# Reading a nanobody interface, replacement by replacement

The target is a bacterial protein from a CXXX repeat peptide modification system, possibly just one domain of it. The binding site is mostly helical, with a short loop, and mixes leucine and isoleucine with charged side chains.

Target sequence: MKREKVGVVTKEEGEEILKLYERKLALKEILPSLNSGLLSDEQKNELYEKVLLDTGRTNSAFQLWWDKKSSKYNWKFVENGQWTIDFDTNEIFLVTN

Starting nanobody: QVQLVESGGGLVQAGGSLRLSCAVSGRTFGRLNSGWFRQAPGKEREFVATILKLYGLKLYADSVKGRFTISRDTAKNMVFLQMNSLKIEDTALYYCAVAWPYSEYLPDQEEAYDYWGQGTQVTVSS

Structure prediction before any mutation:
């Protein structure tokens, strides 16, 4: 696996994508909690629809951020590569095999 | 480094109320789940309540449902536990804890929590 720095985003832009990333993870975490004994069946039903819709919206917003920033900054791209971000430095890397 | 300091413990008669507070240091508090655990003498530490960052979802141990309320104030980096209708069996050292939301453990498990306070004593007398 090869990792090449191709850009950097602003602190504000990095904070935007970090919030979306953390929300994606939190939505995944709550699904096991819906299966635990801590919630009533009524509470589980009320949350289930909300979680499914929110997951879809959050995933779409996450992808939109990547689309907008890659268009704004014109990072180097290769057909079988993908971009990643270092949340501590806001650096963008191109990852290839 | 995240540091947690509990306060508000004390001696109270059965049927009374107390409010525990937990001050959480650092800029990361708004990104964390927050919870309360307690340990009575000679017993293992047990889950009391948690409030998840996501939706502010509140989860409670069966033994405290309807009597205890967890809350937080993100602007002040504070977590609270309002304890009403206190019973002698609520006597314990109460710990505040915080966790990143992407743990492999469930929110009622100690292993889910990354940072812990030193505890505040609650004693309920008859």
């Amino acid at each position: 696996m090869k990792r090449e720095k191709v850009g950097v985003v602003t602190k504000e832009e990095g904070e935007e994508i970090l919030k979306l990333y953390e929300r994606k993870l939190a939505l995944k975490e709550i699904l096991p909690s819906l299966n635990s004994g801590l919630l009533s069946d009524e509470q589980k039903n009320e949350l289930y629809e909300k979680v499914l819709l929110d997951t879809g919206r959050t995933n779409s917003a996450f992808q939109l951020w990547w689309d907008k920033k890659s268009s704004k900054y014109n990072w180097k791209f290769v057909e079988n590569g993908q971009w990643t971000i270092d949340f501590d430095t806001n650096e963008i890397f191109l990852v290839t095999n | 480094q995240v540091q947690l300091v509990e306060s508000g413990g004390g001696l109270v008669q059965a049927g009374g109320s107390l409010r525990l507070s937990c001050a959480v240091s650092g800029r990361t508090f708004g990104r964390l789940n927050s919870g309360w655990f307690r340990q009575a003498p000679g017993k293992e530490r047990e889950f009391v309540a948690t409030i998840l960052k996501l939706y502010g979802l509140k989860l409670y141990a069966d033994s405290v449902k309807g009597r205890f309320t967890i809350s937080r104030d993100t602007a002040k980096n504070m977590v609270f536990l309002q304890m009403n209708s206190l019973k002698i069996e609520d006597t314990a050292l109460y710990y505040c804890a915080v966790a990143w939301p992407y743990s492999e453990y469930l929110p009622d498990q100690e292993e889910a929590y990354d940072y812990w306070g030193q505890g505040t004593q609650v004693t309920v007398s008859s």

Residues are numbered sequentially along each chain, without an antibody numbering scheme. All structures and binding effects here are computed, not measured, and may be mistaken. Each variant is compared with the parent sequence, meaning the best design up to that point. Replacements are always in the binder.

## The helical face and its neighboring loop

What happens with R31H, Y55V and Y102A? In CDR1, R31 forms a salt bridge with target E22. In CDR2, Y55 lies against target I30, L47, K50 and D54, hydrogen bonding to D54. In CDR3, Y102 touches target L25.

Prediction: The variant is expected to be a weaker binder. It has no reliable pose to inspect. Histidine is mostly uncharged, and valine and alanine lack tyrosine's ring and hydroxyl, so any of the replacements could be responsible.

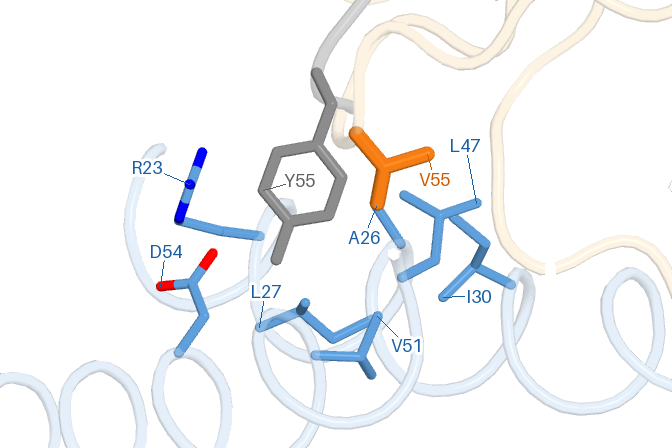
Y55V near target I30, L47 and D54, overlaid on the parent's pose, with the old side chain gray, the new one orange and target residues blue. The close-ups each come from a single predicted structure, whose polar contacts are dashed; only those that persist from model to model count as bonds in the text.

How do L54M, L57Y and D108R fare? The CDR2 leucines share target I30, with L54 also touching A26 and L27, and L57 touching L47. In CDR3, D108 rests against target L38.

Prediction: Binding is computed to be much weaker, with no dependable pose. Longer or bulkier side chains may fit the hydrophobic patch poorly, though the charge reversal at 108 could also contribute.

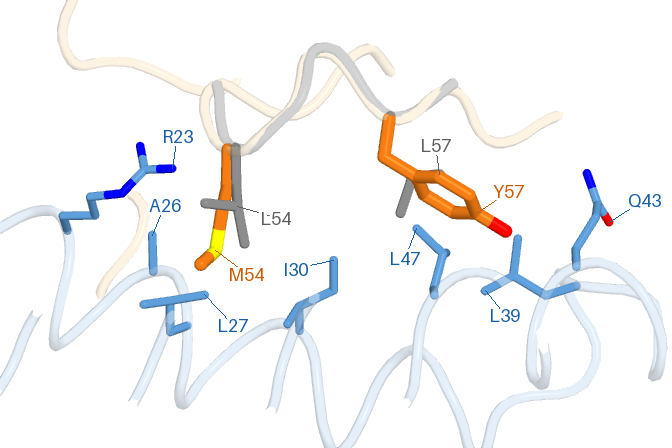
L54M and L57Y overlaid on the parent's pose, near target A26, L27, I30 and L47.

What about P107V with D108Y? These CDR3 neighbors contact target S33 and L38, respectively.

Prediction: This variant scores above the parent sequence and takes its place. V107 touches target E29 and S33 and makes a backbone hydrogen bond to S33. Y108 covers target S36 and L38, while binder L59 loses contact with L38. Valine has the backbone NH that proline lacks, and a ring suits a leucine neighbor better than a carboxylate does, so both may help.

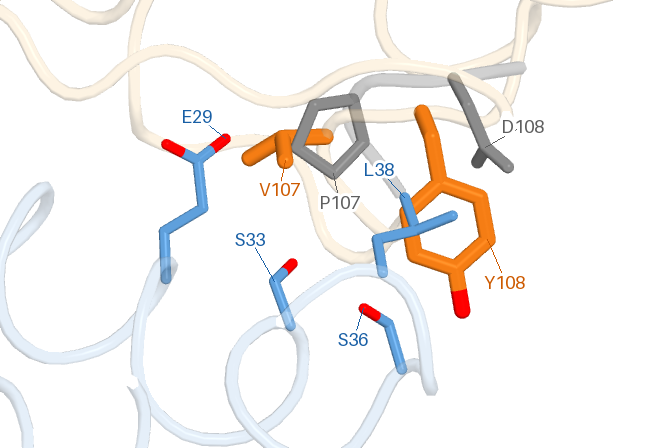
P107V and D108Y beside target E29, S33, S36 and L38.

What follows from L52I, L54V and Y102W? In CDR2, L52 touches target I30, and L54 touches A26, L27 and I30. Y102 now meets target E22 as well as L25.

Prediction: The variant scores far below the parent sequence and cannot be placed with confidence. Isoleucine and valine branch closer to the backbone than leucine, and tryptophan is larger than tyrosine. Keeping the chemical class may not be enough when shape changes.

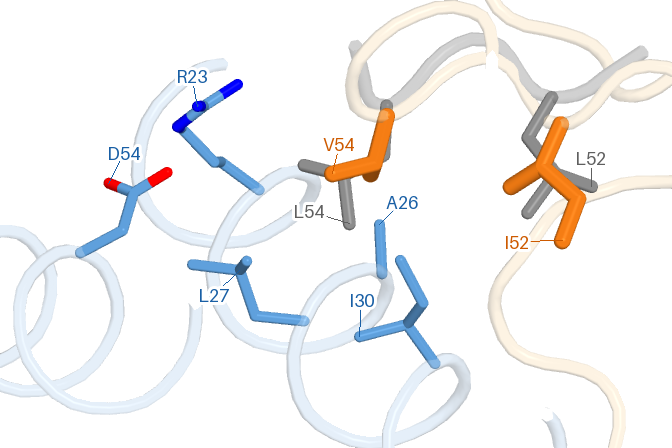
L54V and L52I near target A26, L27 and I30.

Where do L54Y and V107P lead? L54 sits on target A26, L27 and I30, while V107 contacts E29 and holds the backbone hydrogen bond to S33.

Prediction: A much weaker binder is expected, and its pose is uncertain. Proline cannot donate a backbone hydrogen bond, and tyrosine may crowd the helix. With methionine, valine and tyrosine all appearing in losing variants, 54 may prefer leucine's shape, although it is never changed alone.

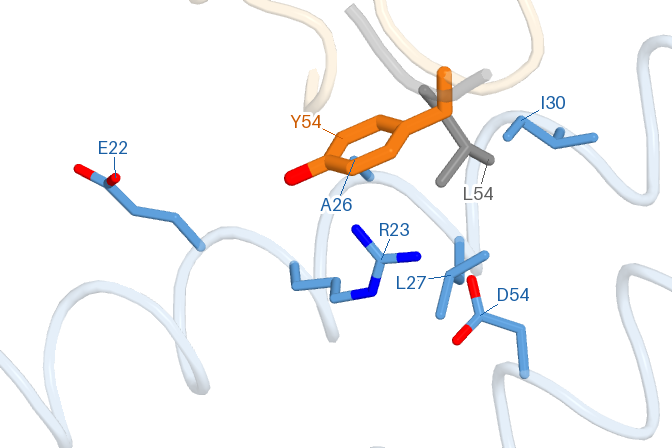
L54Y beside target A26, L27 and I30.

## Center and edges of the site

Does D114E matter? This CDR3 aspartate has no lasting contact with the target.

Prediction: Binding is computed to be about the same, and the parent sequence stays. E114 makes no lasting contact either, so a longer side chain of the same charge probably has little to affect.

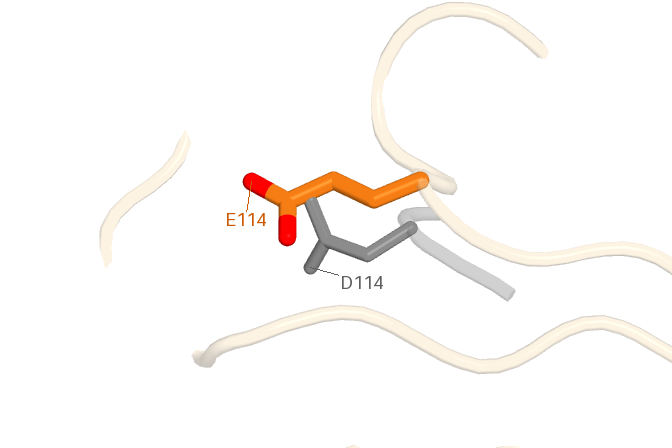
D114E, with no target residue close enough to draw.

What is the effect of R31H, Y55R and Y105M? R31 pairs with target E22, and Y55 contacts K50 and hydrogen bonds to D54. In CDR3, Y105 only grazes target E29.

Prediction: The variant falls far below the parent sequence in score, without a trustworthy pose. Arginine at 55 could in principle pair with target D54, but it would also bring positive charge near K50. The salt bridge from 31 is probably lost too.

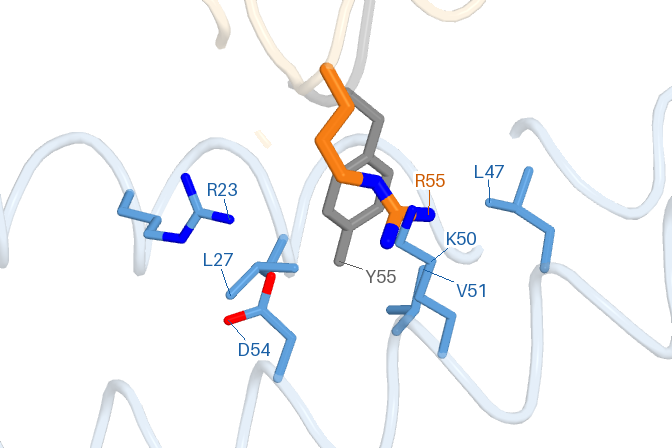
Y55R overlaid on the parent's pose, near target L47, K50 and D54.

How does the interface take L52Y, L59V and Y105H? In CDR2, L52 touches target I30 and L59 touches L39, while Y105 brushes E29.

Prediction: Weaker binding is expected. Y52 keeps target I30 and adds a hydrogen bond to S33, V59 touches L38 instead of L39, and H105 has no stable contact. Binder V107 loses its contacts with E29 and S33, including the backbone bond. The new tyrosine may compete for S33, gaining a hydrogen bond at another's expense.

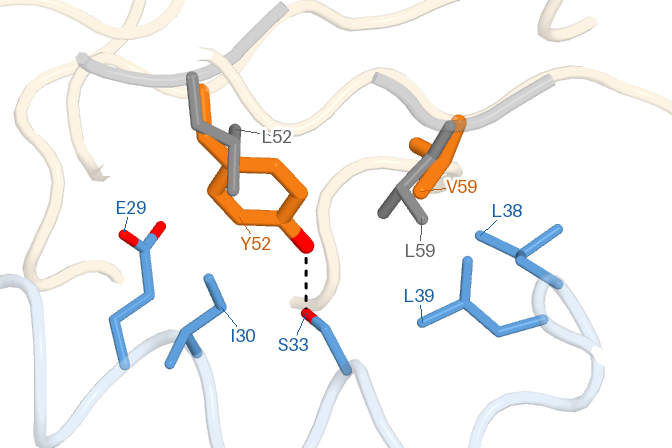
L52Y and L59V among target I30, S33, L38 and L39.

What do N33L, L57M and L106N do? In CDR1, N33 hydrogen bonds to target E29. L57 lies against target I30 and L47, and CDR3's L106 against P32.

Prediction: Predicted binding is much weaker, and no convincing pose emerges. Leucine's side chain cannot hydrogen bond to E29, and asparagine is a polar partner for the nonpolar ring of P32. Either mismatch could matter, as could methionine's different shape.

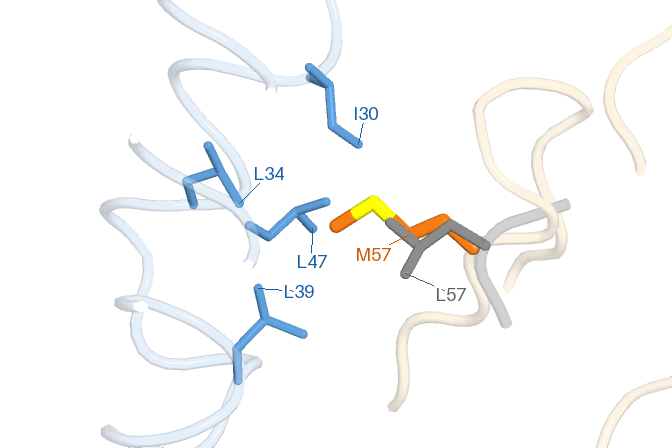
L57M near target I30, L34, L39 and L47.

## CDR3 and the contacts around it

What comes of E104R, E110A and D114E? None of these acidic CDR3 residues keeps steady contact with the target.

Prediction: The variant is expected to be a stronger binder and becomes the parent sequence. The new side chains stay out of contact, but framework F47 regains target L38 and Y108 gains S33. Since D114E alone changes little, the other replacements are likelier causes. Less negative charge may suit target E22 and E29, or the loop may settle differently; direct contacts do not explain it.

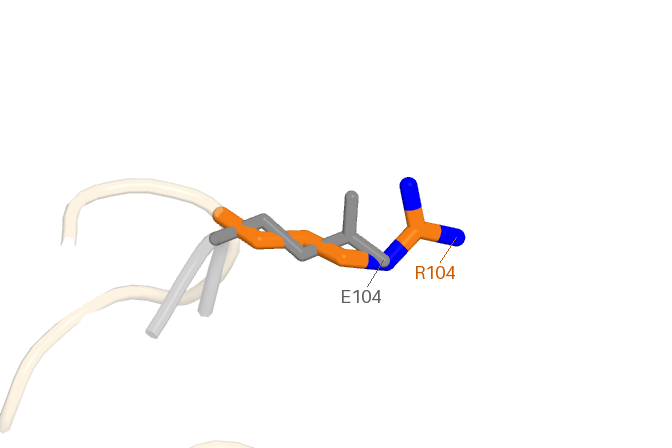
E104R, with no target residue near enough to show.

How do Y55V and Y108L compare with the parent sequence? Y55 contacts target L47, K50 and D54, with a hydrogen bond to D54. Y108 spans target S33, S36 and L38.

Prediction: They score far below it, and the pose is unreliable. Both replacements remain hydrophobic but give up reach, a flat ring and a hydroxyl. Those features probably matter at one position or both.

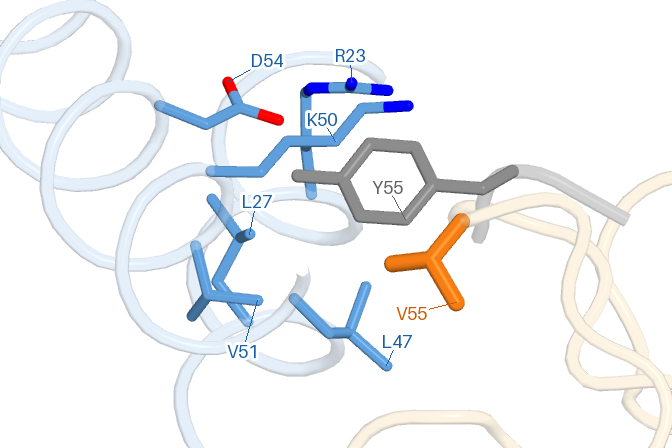
Y55V overlaid on the parent's pose, near target L47, K50 and D54.

What does S103P bring? This CDR3 serine makes only glancing contact with target E29.

Prediction: Predicted binding is stronger, and the variant is the new parent sequence. P103 nestles against target L25, K28 and E29. Its ring probably fits the leucine and the carbon stems of the charged residues, and it may also stiffen the loop.

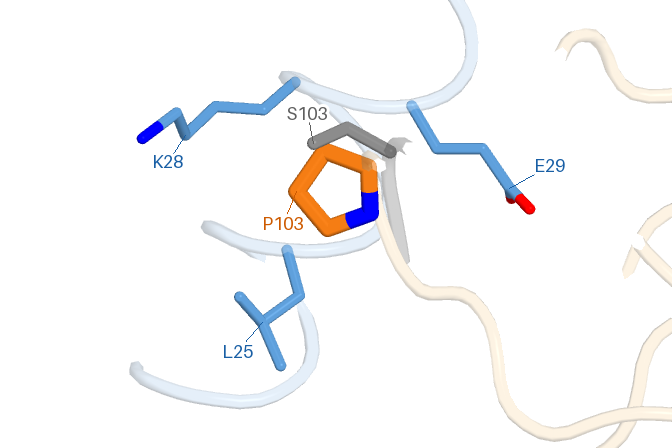
S103P against target L25, K28 and E29.

What happens with L59I, Y105F and Y108K? L59 touches target L39, Y105 skims E29, and Y108 covers S33, S36 and L38.

Prediction: The variant scores below the parent sequence. I59 reaches target L34, L38 and L39, F105 grazes E29 and S33, and K108 keeps only L38. Binder Y55 gains packing with I30 and D54, and Y102 a hydrogen bond to E22. However, binder N33 loses its bond to E29, F47 leaves L38 and L57 leaves I30. Losing the ring at 108 may shift the whole fit.

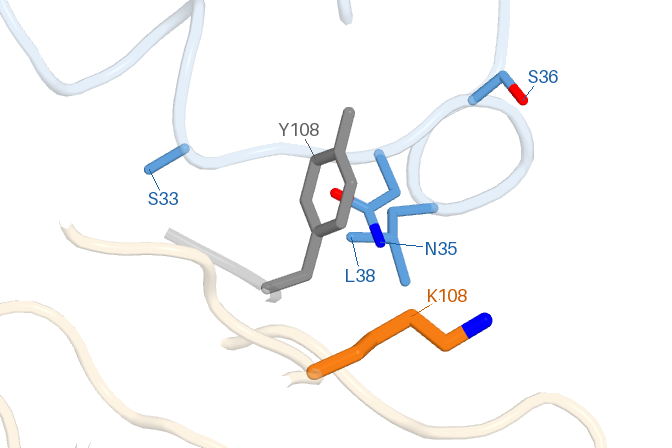
Y108K near target S33, S36 and L38.

And Y105F on its own? The tyrosine has just a light contact with target E29.

Prediction: The score is essentially unchanged, so the parent sequence stays. F105 brushes E29 just as lightly, suggesting that the hydroxyl is dispensable and that the preceding variant's loss comes from 59 or 108.

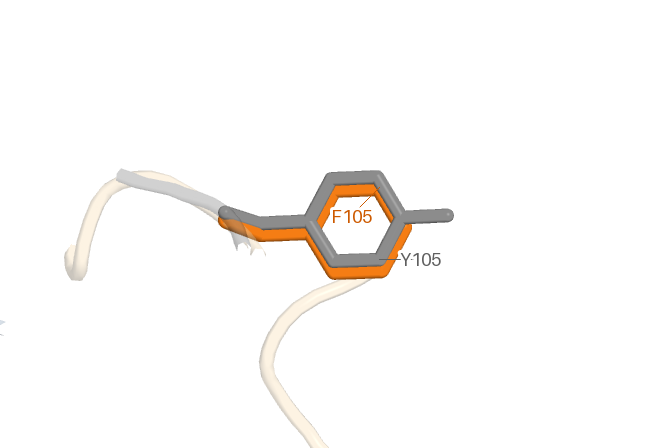
Y105F, with no target residue within drawing range.

## Polar partners and packing rings

How do R31G, Y55R and Y105R fare together? R31 forms the salt bridge to target E22, Y55 touches K50 and hydrogen bonds to D54, and Y105 grazes E29.

Prediction: This is expected to be a far weaker binder, with no well-defined pose. Glycine removes the salt bridge, and arginines placed near other acidic residues apparently do not compensate. The separate costs at 31, 55 and 105 remain unknown.

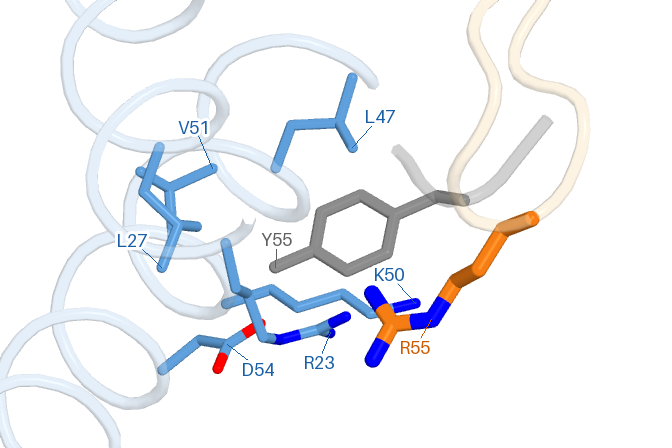
Y55R overlaid on the parent's pose, beside target K50, V51 and D54.

What does Y108S change? The tyrosine lies across target S33, S36 and L38.

Prediction: Binding is computed to be weaker. S108 trades those contacts for a hydrogen bond to target N35. Binder Y55, L59 and L106 gain packing with D54, L38 and N35, respectively. Yet the N33 bond to E29, F47's contact with L38 and L57's with I30 all disappear, as in the variant carrying Y108K. The ring probably helps seat the wider interface.

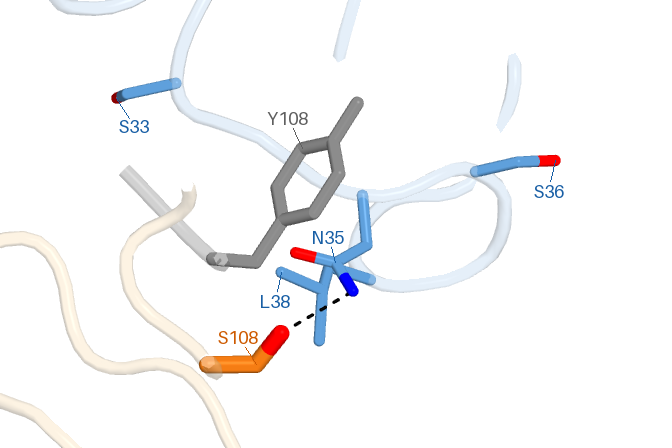
Y108S near target S33, N35, S36 and L38.

What is the effect of P103E? The proline sits against target L25, K28 and E29.

Prediction: The variant scores far below the parent sequence. E103 loses target L25 and only skims K28 and E29. Any attraction to the lysine is probably outweighed by lost packing, a looser backbone and repulsion from E29.

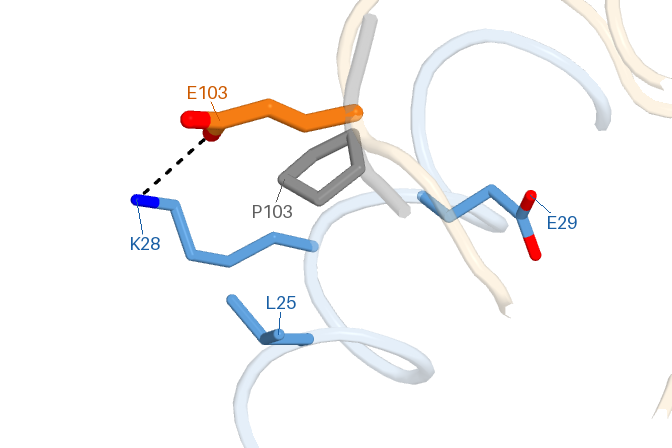
P103E beside target L25, K28 and E29.

## What the target wants

The best design carries S103P, E104R, P107V, D108Y, E110A and D114E, all in CDR3. It is expected to be a much stronger binder than the start, and its interface is modelled with confidence.

Final nanobody: QVQLVESGGGLVQAGGSLRLSCAVSGRTFGRLNSGWFRQAPGKEREFVATILKLYGLKLYADSVKGRFTISRDTAKNMVFLQMNSLKIEDTALYYCAVAWPYPRYLVYQAEAYEYWGQGTQVTVSS

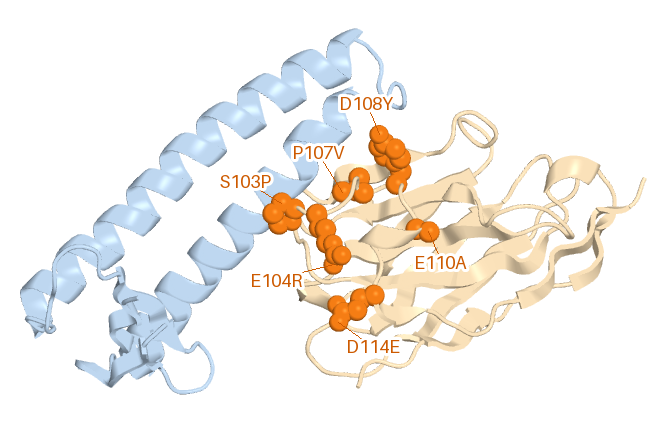
The final complex, with the target pale blue, the binder pale orange and side chains that differ from the start as orange spheres.

The predictions favor binder leucines at 52, 54 and 57 around target I30, with L59 on target L39, F47 on L38 and L106 on P32. They also favor keeping R31 for target E22, N33 for E29, Y55 for K50 and D54, and Y102 for L25 and E29. These preferences are tentative, since these positions are changed only in combination, or for F47 not at all.

The clearest support is for proline at 103, against target L25, K28 and E29, and tyrosine at 108, across S33, S36 and L38. Valine at 107, with its backbone bond to S33, and less negative charge at 104 and 110 also belong to favored variants. Y105F and D114E make little difference.

The predictions argue against glutamate at 103, serine at 108, reshaping the CDR2 leucines, and giving up established packing for a new hydrogen bond.